# A nanobody against the helix and strands of a DUF5634 protein

The surface this nanobody covers pairs a helix, rich in acidic and amide side chains, with neighboring strands that mix hydrophobic and acidic residues. It belongs to a DUF5634 family protein from Bacillaceae.

Target sequence: MEYGTREEIMNTLQQSFHSLMDTYKLEDIGLFEEQGPNGEYYIGYTINQNGGTYMLHQTYKTNHEGQFGLINKEWTIETDEPNFDDKKGYGSIEEAFQQLH

Starting binder: EVQLLESGGGEVQPGGSLRLSCAASGFTFSSHMMSWYRQAPGKQREWVSTIFSSGSTYYAESVKGRFTISRDNAKNTLYLQMSSLRAEDTAVYYCAAFADVDSDGRPRLRPYYLYWGQGTLVTVKP

Folding the sequences together gives this model.
Amino acid sequence: MEYGTREEIMNTLQQSFHSLMDTYKLEDIGLFEEQGPNGEYYIGYTINQNGGTYMLHQTYKTNHEGQFGLINKEWTIETDEPNFDDKKGYGSIEEAFQQLH
Amino acid sequence: EVQLLESGGGEVQPGGSLRLSCAASGFTFSSHMMSWYRQAPGKQREWVSTIFSSGSTYYAESVKGRFTISRDNAKNTLYLQMSSLRAEDTAVYYCAAFADVDSDGRPRLRPYYLYWGQGTLVTVKP
């Protein structure tokens, strides 16, 4: 399991912003971070598309030194949009984005 | 509400120096990460540098050793000190912030949105 600091992870994610916006024609993009249960952290992207807001994220846990590691490579889509249920188990960020077309 | 206002751009000779500033308002500056991006004519916008609230800094390989990012939390101002400038550094430079200014209406989700300034032009003479 590869580990990094929170700052290293967030900096890596932002470096893809322009590529993701161009590839998927996004209206807006940002970072998403939320603390979950049992020492889990959800980190990824906030996406605005067609007037809706979606969070595409992976799940991390910290080790004893406070470094973050992925628990798996799956991506989850979370949203409060009324006609879209949260979905998980995507094997890549590309698969998750395809659900938003 | 979020406002980012860049200044300090201009024309310089190769090998010269400039300091860019970005005045920020509309969010708690001291607790958020801040970045510089740039866009050369006819090219895609690219990441240049990031500074976190901790003071940790990160640089694109093309600017390491020549550019220094810093912040003054008392003045809500982000800086980019550019030295040893080259023709390929010619670009519009953008200040960027990741801010959550609408969290009181979101009971479940805590997004950080990317906000841009209007940019300041740096031209390095050929």

Every structure and every gain or loss in binding here is a computed prediction, unconfirmed by measurement. Each variant changes the binder and is compared with the baseline, the best design so far. Numbering runs sequentially along each chain, following no antibody scheme.

## CDR2 and CDR3 across the helix and strands

Consider threonine 50 to tyrosine with arginine 108 to lysine. Does the pair raise, lower, or preserve binding? It lowers predicted binding sharply. In the baseline, Thr50 in CDR2 hydrogen-bonds to target Asn11 and Gln14, while Arg108 in CDR3 forms salt bridges with target Glu78 and Asp80. The variant cannot be placed reliably. Lysine keeps the charge, so crowding by tyrosine is a plausible but unproven cause.

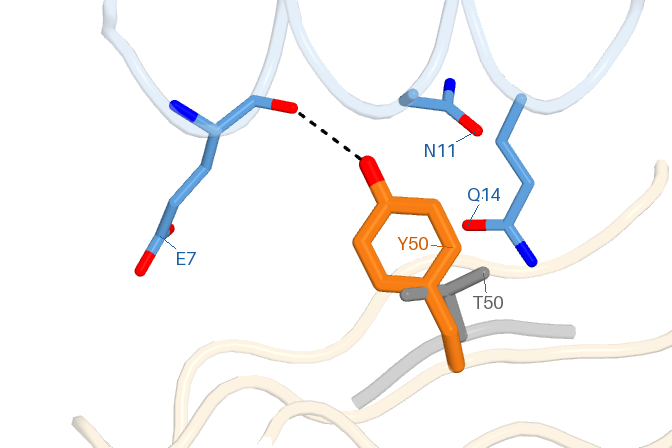
Threonine 50 to tyrosine, with the old side chain gray, the new one orange, and target Glu7, Asn11 and Gln14 blue. Throughout, dashed lines are the polar contacts of just the one model drawn; the description keeps to bonds found in a majority of the models.

Would you expect serine 54 to tyrosine with leucine 114 to alanine to help the binder engage the target? No, it should hinder engagement, according to the prediction. Ser54 in CDR2 hydrogen-bonds to target Glu7, and Leu114 in CDR3 rests against target Phe17. The new pose is uncertain, but tyrosine may overshoot its partner while alanine falls short.

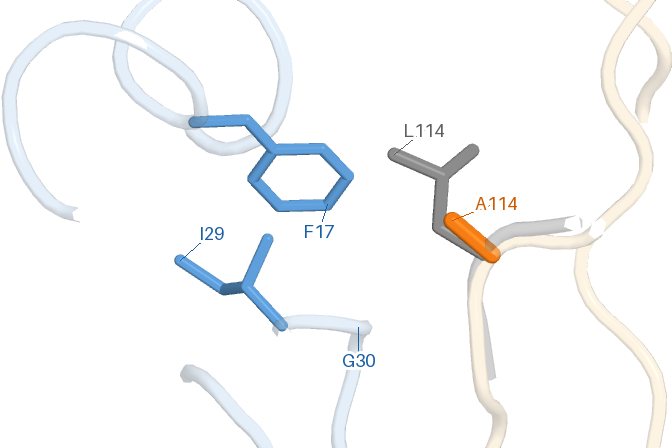
Leucine 114 to alanine, beside target Phe17, Ile29 and Gly30.

Is tyrosine 58 to glutamate with aspartate 104 to leucine an upgrade over the baseline? No, it is a large predicted downgrade, with no dependable pose. Tyr58 in CDR2 lies against target Glu8 and Asn11, whereas Asp104 in CDR3 has no steady partner. Glutamate removes a ring and brings negative charge toward an acidic stretch of helix, which may repel it.

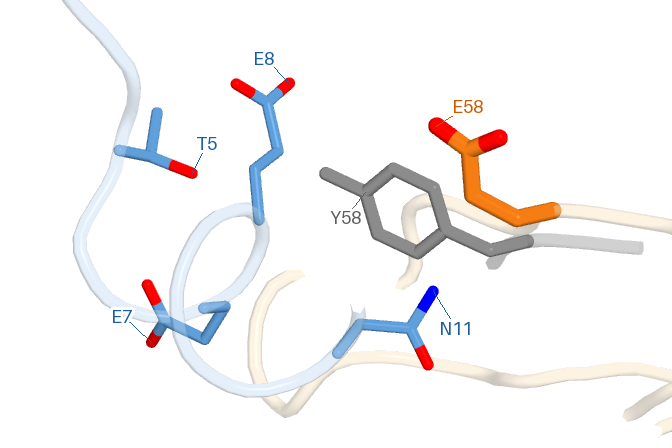
Tyrosine 58 to glutamate, near target Glu7, Glu8 and Asn11.

Consider tyrosine 58 to aspartate with phenylalanine 98 to tyrosine. Does binding rise, fall, or hold? Predicted binding falls steeply, and the pose is unresolved. An acid again replaces the ring beside target Glu8. Phe98 in CDR3 nestles against target Gln14, Phe17 and Leu31, a largely hydrophobic spot where burying a hydroxyl could also be costly.

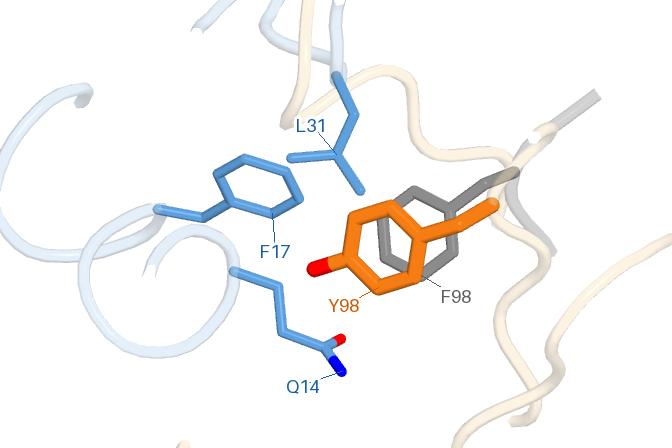
Phenylalanine 98 to tyrosine, overlaid on the baseline pose by target Gln14, Phe17 and Leu31.

Would you expect threonine 50 to glutamine with phenylalanine 52 to tyrosine to help? No, it is predicted to hinder engagement severely. These CDR2 residues sit together on the helix, Thr50 bonding to target Asn11 and Gln14, and Phe52 covering target Glu7, Met10 and Asn11. No trustworthy pose emerges, perhaps because both replacements need more room.

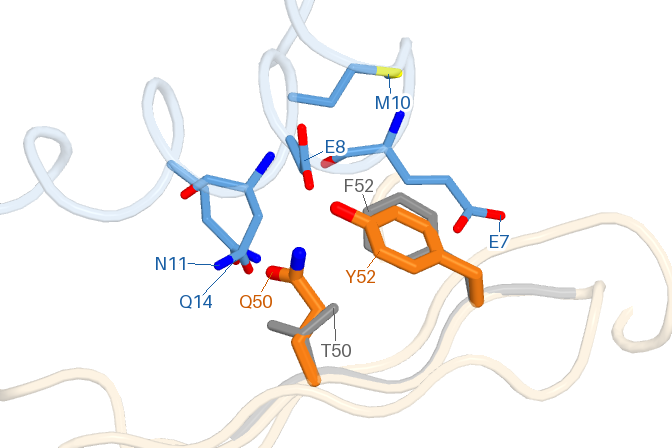
Threonine 50 to glutamine and phenylalanine 52 to tyrosine, overlaid on the baseline pose by target Glu7, Met10, Asn11 and Gln14.

Is serine 56 to tyrosine with tyrosine 112 to serine an upgrade? No, it is a steep computed downgrade, and the binder's placement is uncertain. Ser56 in CDR2 hydrogen-bonds to target Glu7. Tyr112 in CDR3 leans on target Leu31 and pairs with its backbone. Serine could keep that backbone bond, so lost ring packing or added bulk at binder position 56 may be responsible.

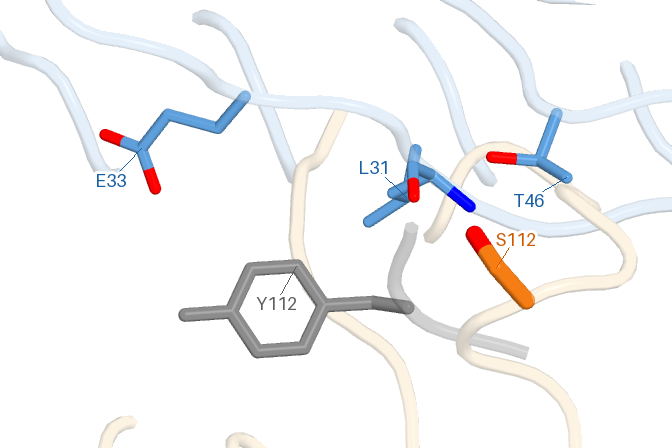
Tyrosine 112 to serine, overlaid on the baseline pose by target Leu31, Glu33 and Thr46.

## The strand-facing stretch of CDR3 and the neighboring loops

Consider leucine 109 to glutamine with arginine 110 to valine. Does this raise, lower, or preserve binding? It raises predicted binding, and both changes enter the baseline. Binder Leu109 packs against target Phe32, Met55 and Asp80, whereas glutamine only brushes Glu33, Glu34 and Gln35. Binder Arg110 grazes target Phe32 and Glu33, and valine just Glu33. Such light contacts do not explain the gain, though valine's preference for extended backbones might contribute.

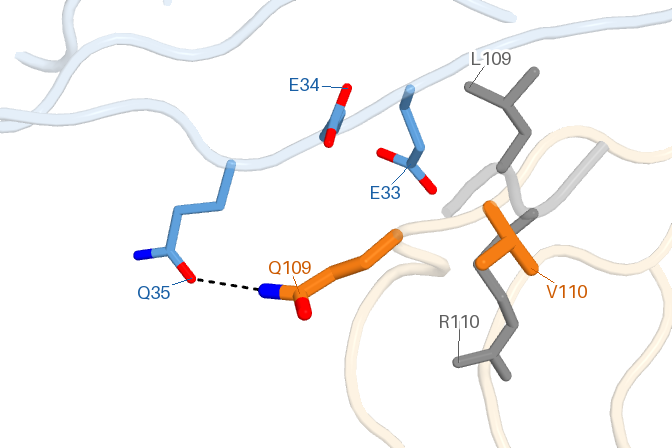
Leucine 109 to glutamine and arginine 110 to valine by target Glu33, Glu34 and Gln35, with the old binder overlaid on the new pose.

Would you expect phenylalanine 52 to tyrosine with tyrosine 113 to arginine to help? No, modelled engagement weakens. Binder Tyr52 keeps the ring's packing and adds hydrogen bonds to target Asn11, Gln14 and the Glu7 backbone. Binder Arg113 trades packing against target Asp28, Thr46 and Asn48, and a bond to Asn48, for a salt bridge with Asp28.

Losses elsewhere may outweigh these new bonds. Binder Thr50 loses its bond to target Asn11, framework Tyr37 its bond to the target's Gln14 backbone, and binder Pro111 its contact with target Thr46.

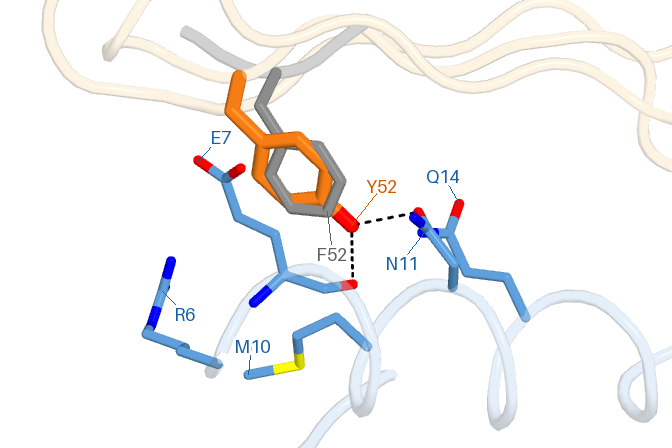
Phenylalanine 52 to tyrosine, beside target Glu7, Met10, Asn11 and Gln14.

Is methionine 33 to asparagine with proline 111 to methionine an upgrade? No, it is a predicted downgrade. Met33 in CDR1 reaches target Gln14 and Leu31, while the shorter, polar asparagine finds no lasting contact. Binder Met111 keeps proline's contact with target Phe32 but exchanges Thr46 for Met55. Framework Gln44 also loses its bond to target Asp22. Any of these losses could matter.

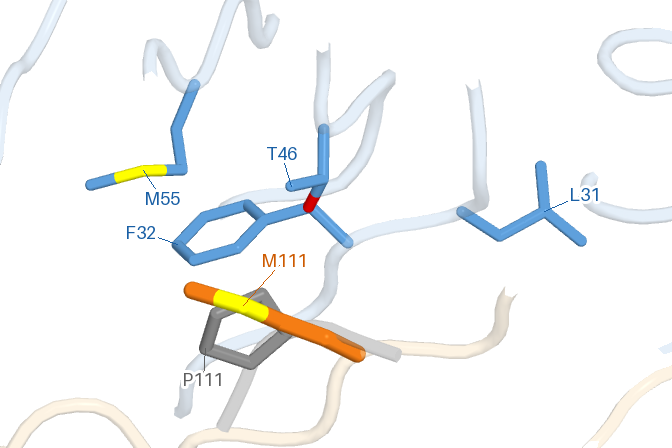
Proline 111 to methionine, among target Leu31, Phe32, Thr46 and Met55.

Consider phenylalanine 52 to leucine with tyrosine 113 to leucine. Does binding rise, fall, or hold? Computed binding drops heavily, leaving no reliable pose. The binder gives up one ring over target Glu7, Met10 and Asn11, and another against target Asp28, Thr46 and Asn48. Leucine may fit these surfaces poorly, and its side chain cannot hydrogen-bond.

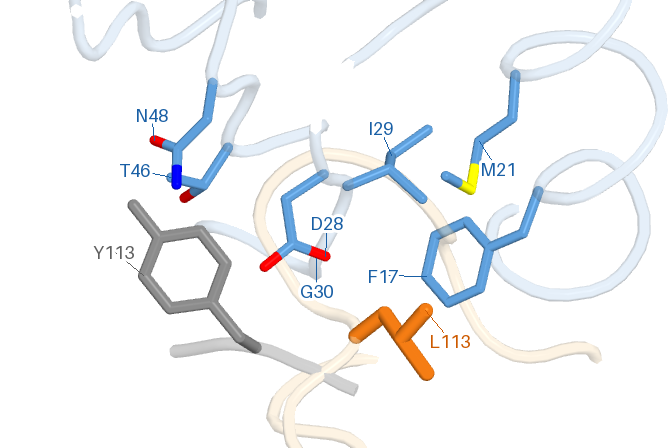
Tyrosine 113 to leucine, overlaid on the baseline pose by target Asp28, Thr46 and Asn48.

Would you expect methionine 33 to lysine with serine 35 to alanine to help? No, predicted engagement suffers greatly, and no clear pose is found. In this baseline, binder Ser35 only skims target Gln14, while Met33 presses against target Gln14 and Leu31. Placing lysine's charge beside that leucine seems the likelier problem.

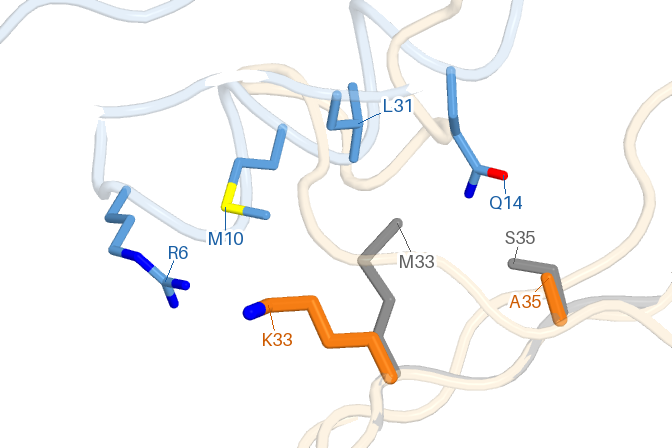
Methionine 33 to lysine and serine 35 to alanine, overlaid on the baseline pose by target Met10, Gln14 and Leu31.

Is proline 111 to leucine with tyrosine 113 to arginine an upgrade? Yes, it is a predicted upgrade, and both changes carry forward. Binder Leu111 retains contact with target Phe32 and Thr46, and Arg113 again swaps tyrosine's contacts for a salt bridge to target Asp28. New backbone hydrogen bonds join binder Arg108 to target Gln35 and binder Val110 to target Glu33.

Removing proline may free the loop to pair along the strand. Because Arg113 also appears in a losing variant, its salt bridge does not guarantee a gain.

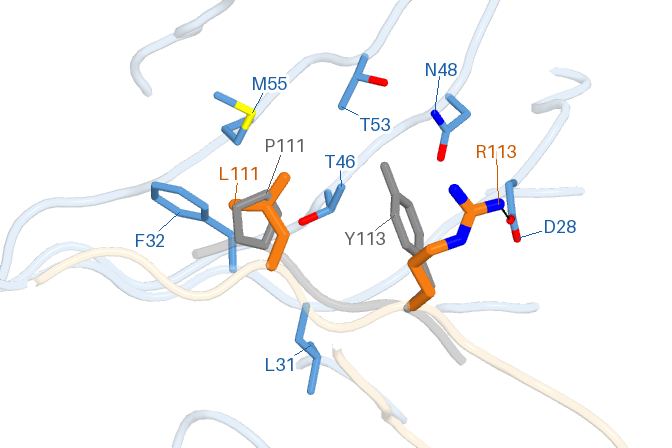
Proline 111 to leucine and tyrosine 113 to arginine, near target Asp28, Phe32, Thr46 and Asn48.

## Around target Glu7 and Phe17

Consider phenylalanine 52 to asparagine with tyrosine 58 to histidine. Does this raise, lower, or preserve binding? It greatly lowers predicted binding. The baseline's rings together cover target Glu7, Glu8, Met10 and Asn11. Smaller, more polar side chains probably cover less of the helix, although the new pose is too uncertain to confirm this.

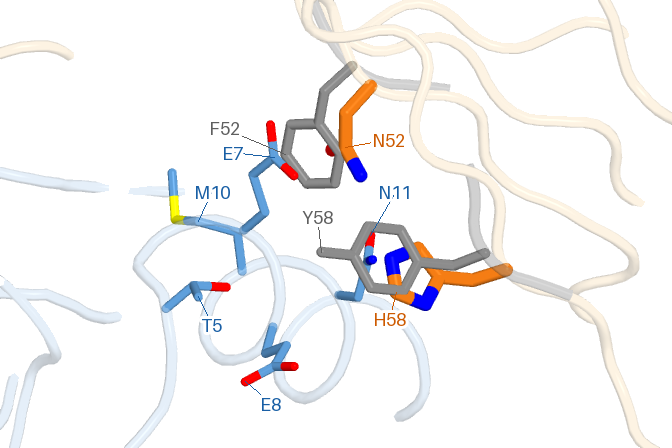
Phenylalanine 52 to asparagine and tyrosine 58 to histidine, beside target Glu7, Glu8, Met10 and Asn11.

Would you expect serine 54 to asparagine with tyrosine 112 to asparagine to help? No, modelled engagement seems about the same, so the baseline stays. Binder Asn54 still bonds to target Glu7. Binder Asn112 keeps the packing and backbone bond with target Leu31 but gives up Met10 and Glu33. The pose shifts, and new packing, such as binder Arg108 against target Met55, may offset bonds lost by binder Ser35 and Gln44.

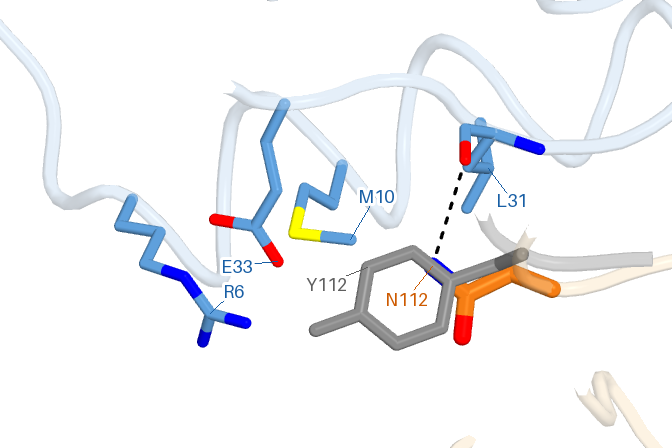
Tyrosine 112 to asparagine, near target Arg6, Met10, Leu31 and Glu33.

Is serine 54 to methionine with leucine 114 to isoleucine an upgrade? No, it is a major predicted downgrade. Methionine has no side-chain donor and loses the bond to target Glu7. Isoleucine, branching closer to the backbone, keeps target Phe17 but loses Ile29. The backbone bond between binder Arg108 and target Gln35 also disappears, suggesting that the disturbance spreads.

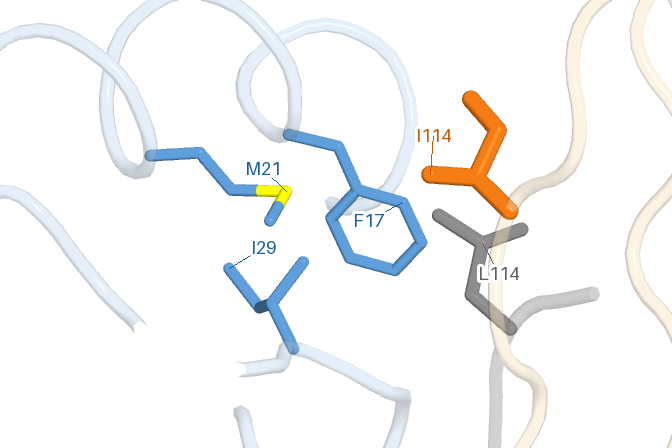
Leucine 114 to isoleucine, beside target Phe17, Met21 and Ile29.

Consider phenylalanine 52 to arginine with serine 56 to tyrosine. Does binding rise, fall, or hold? Predicted binding falls sharply, with no convincing pose. Both original residues contact target Glu7. Arginine complements that charge, but may be a poor substitute for a ring lying over target Met10, and tyrosine may be too long to reproduce serine's hydrogen bond.

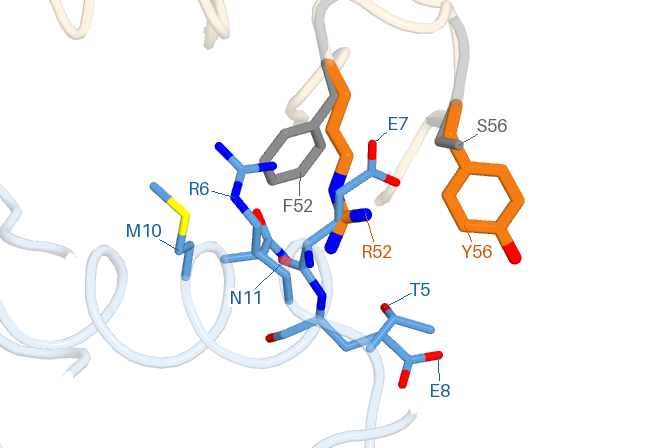
Phenylalanine 52 to arginine and serine 56 to tyrosine, overlaid on the baseline pose by target Glu7, Met10 and Asn11.

Would you expect phenylalanine 98 to valine with aspartate 100 to glutamate to help? Yes, it is predicted to help, and both changes are kept. Binder Val98 holds target Phe17 and Leu31 but releases Gln14, while neither acid at binder position 100 makes steady contact. Binder Leu114 gains a backbone bond to target Ile29. In CDR1, Met33 moves from target Leu31 to Gln14, and Ser35 loses its bond to that glutamine. The smaller valine may let CDR3 settle closer, though its effect cannot be separated from glutamate's.

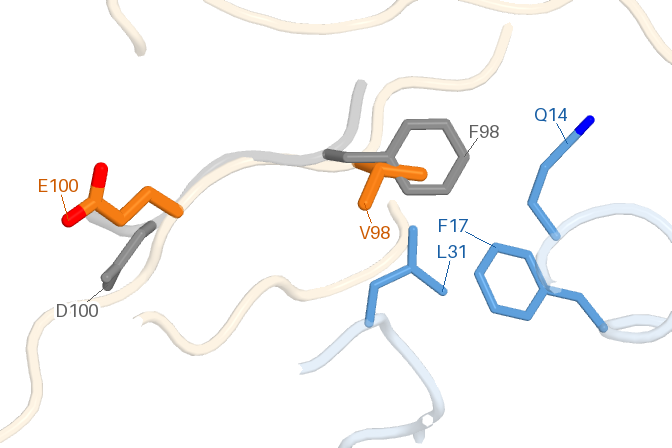
Phenylalanine 98 to valine and aspartate 100 to glutamate, with target Gln14, Phe17 and Leu31.

## The whole interface

The best design carries Val98, Glu100, Gln109, Val110, Leu111 and Arg113, all in CDR3, and is predicted to bind far better than the start.

Final binder: EVQLLESGGGEVQPGGSLRLSCAASGFTFSSHMMSWYRQAPGKQREWVSTIFSSGSTYYAESVKGRFTISRDNAKNTLYLQMSSLRAEDTAVYYCAAVAEVDSDGRPRQVLYRLYWGQGTLVTVKP

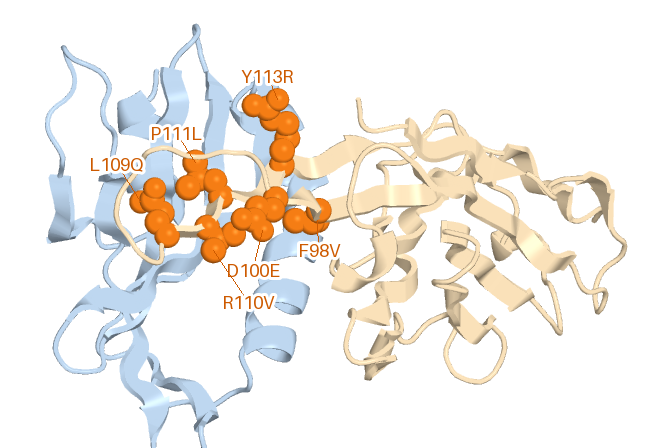
The final complex, with the target pale blue, the binder pale orange, and side chains that differ from the start as orange spheres.

On the helix, the predictions favor compact hydrogen-bonding residues beside aromatic rings. Binder Thr50 meets target Asn11 and Gln14, binder Ser54 and Ser56 meet target Glu7, and the binder's Phe52 and Tyr58 cover the surrounding surface. Asparagine appears tolerable at position 54. Binder Met33, Tyr37 and Trp47 extend the contact over target Gln14 and Gln15.

Along the strands, they favor a CDR3 that pairs backbone to backbone, joining binder positions 108, 110, 112 and 114 to target Gln35, Glu33, Leu31 and Ile29. Aliphatic side chains at binder positions 98, 111 and 114 suit the patch formed by target Phe17, Leu31 and Phe32, while binder Arg106 and Gln109 supply charged and polar partners for target Glu34.

Since the changes come in pairs, individual cautions remain inferences. The predictions argue against bulk at binder positions 50, 54 and 56, replacing Phe52, acids at 58, polar or charged residues at 33, and shortening or rebranching Leu114. Overall, they favor preserving the fit on the helix while extending CDR3's backbone pairing with the target.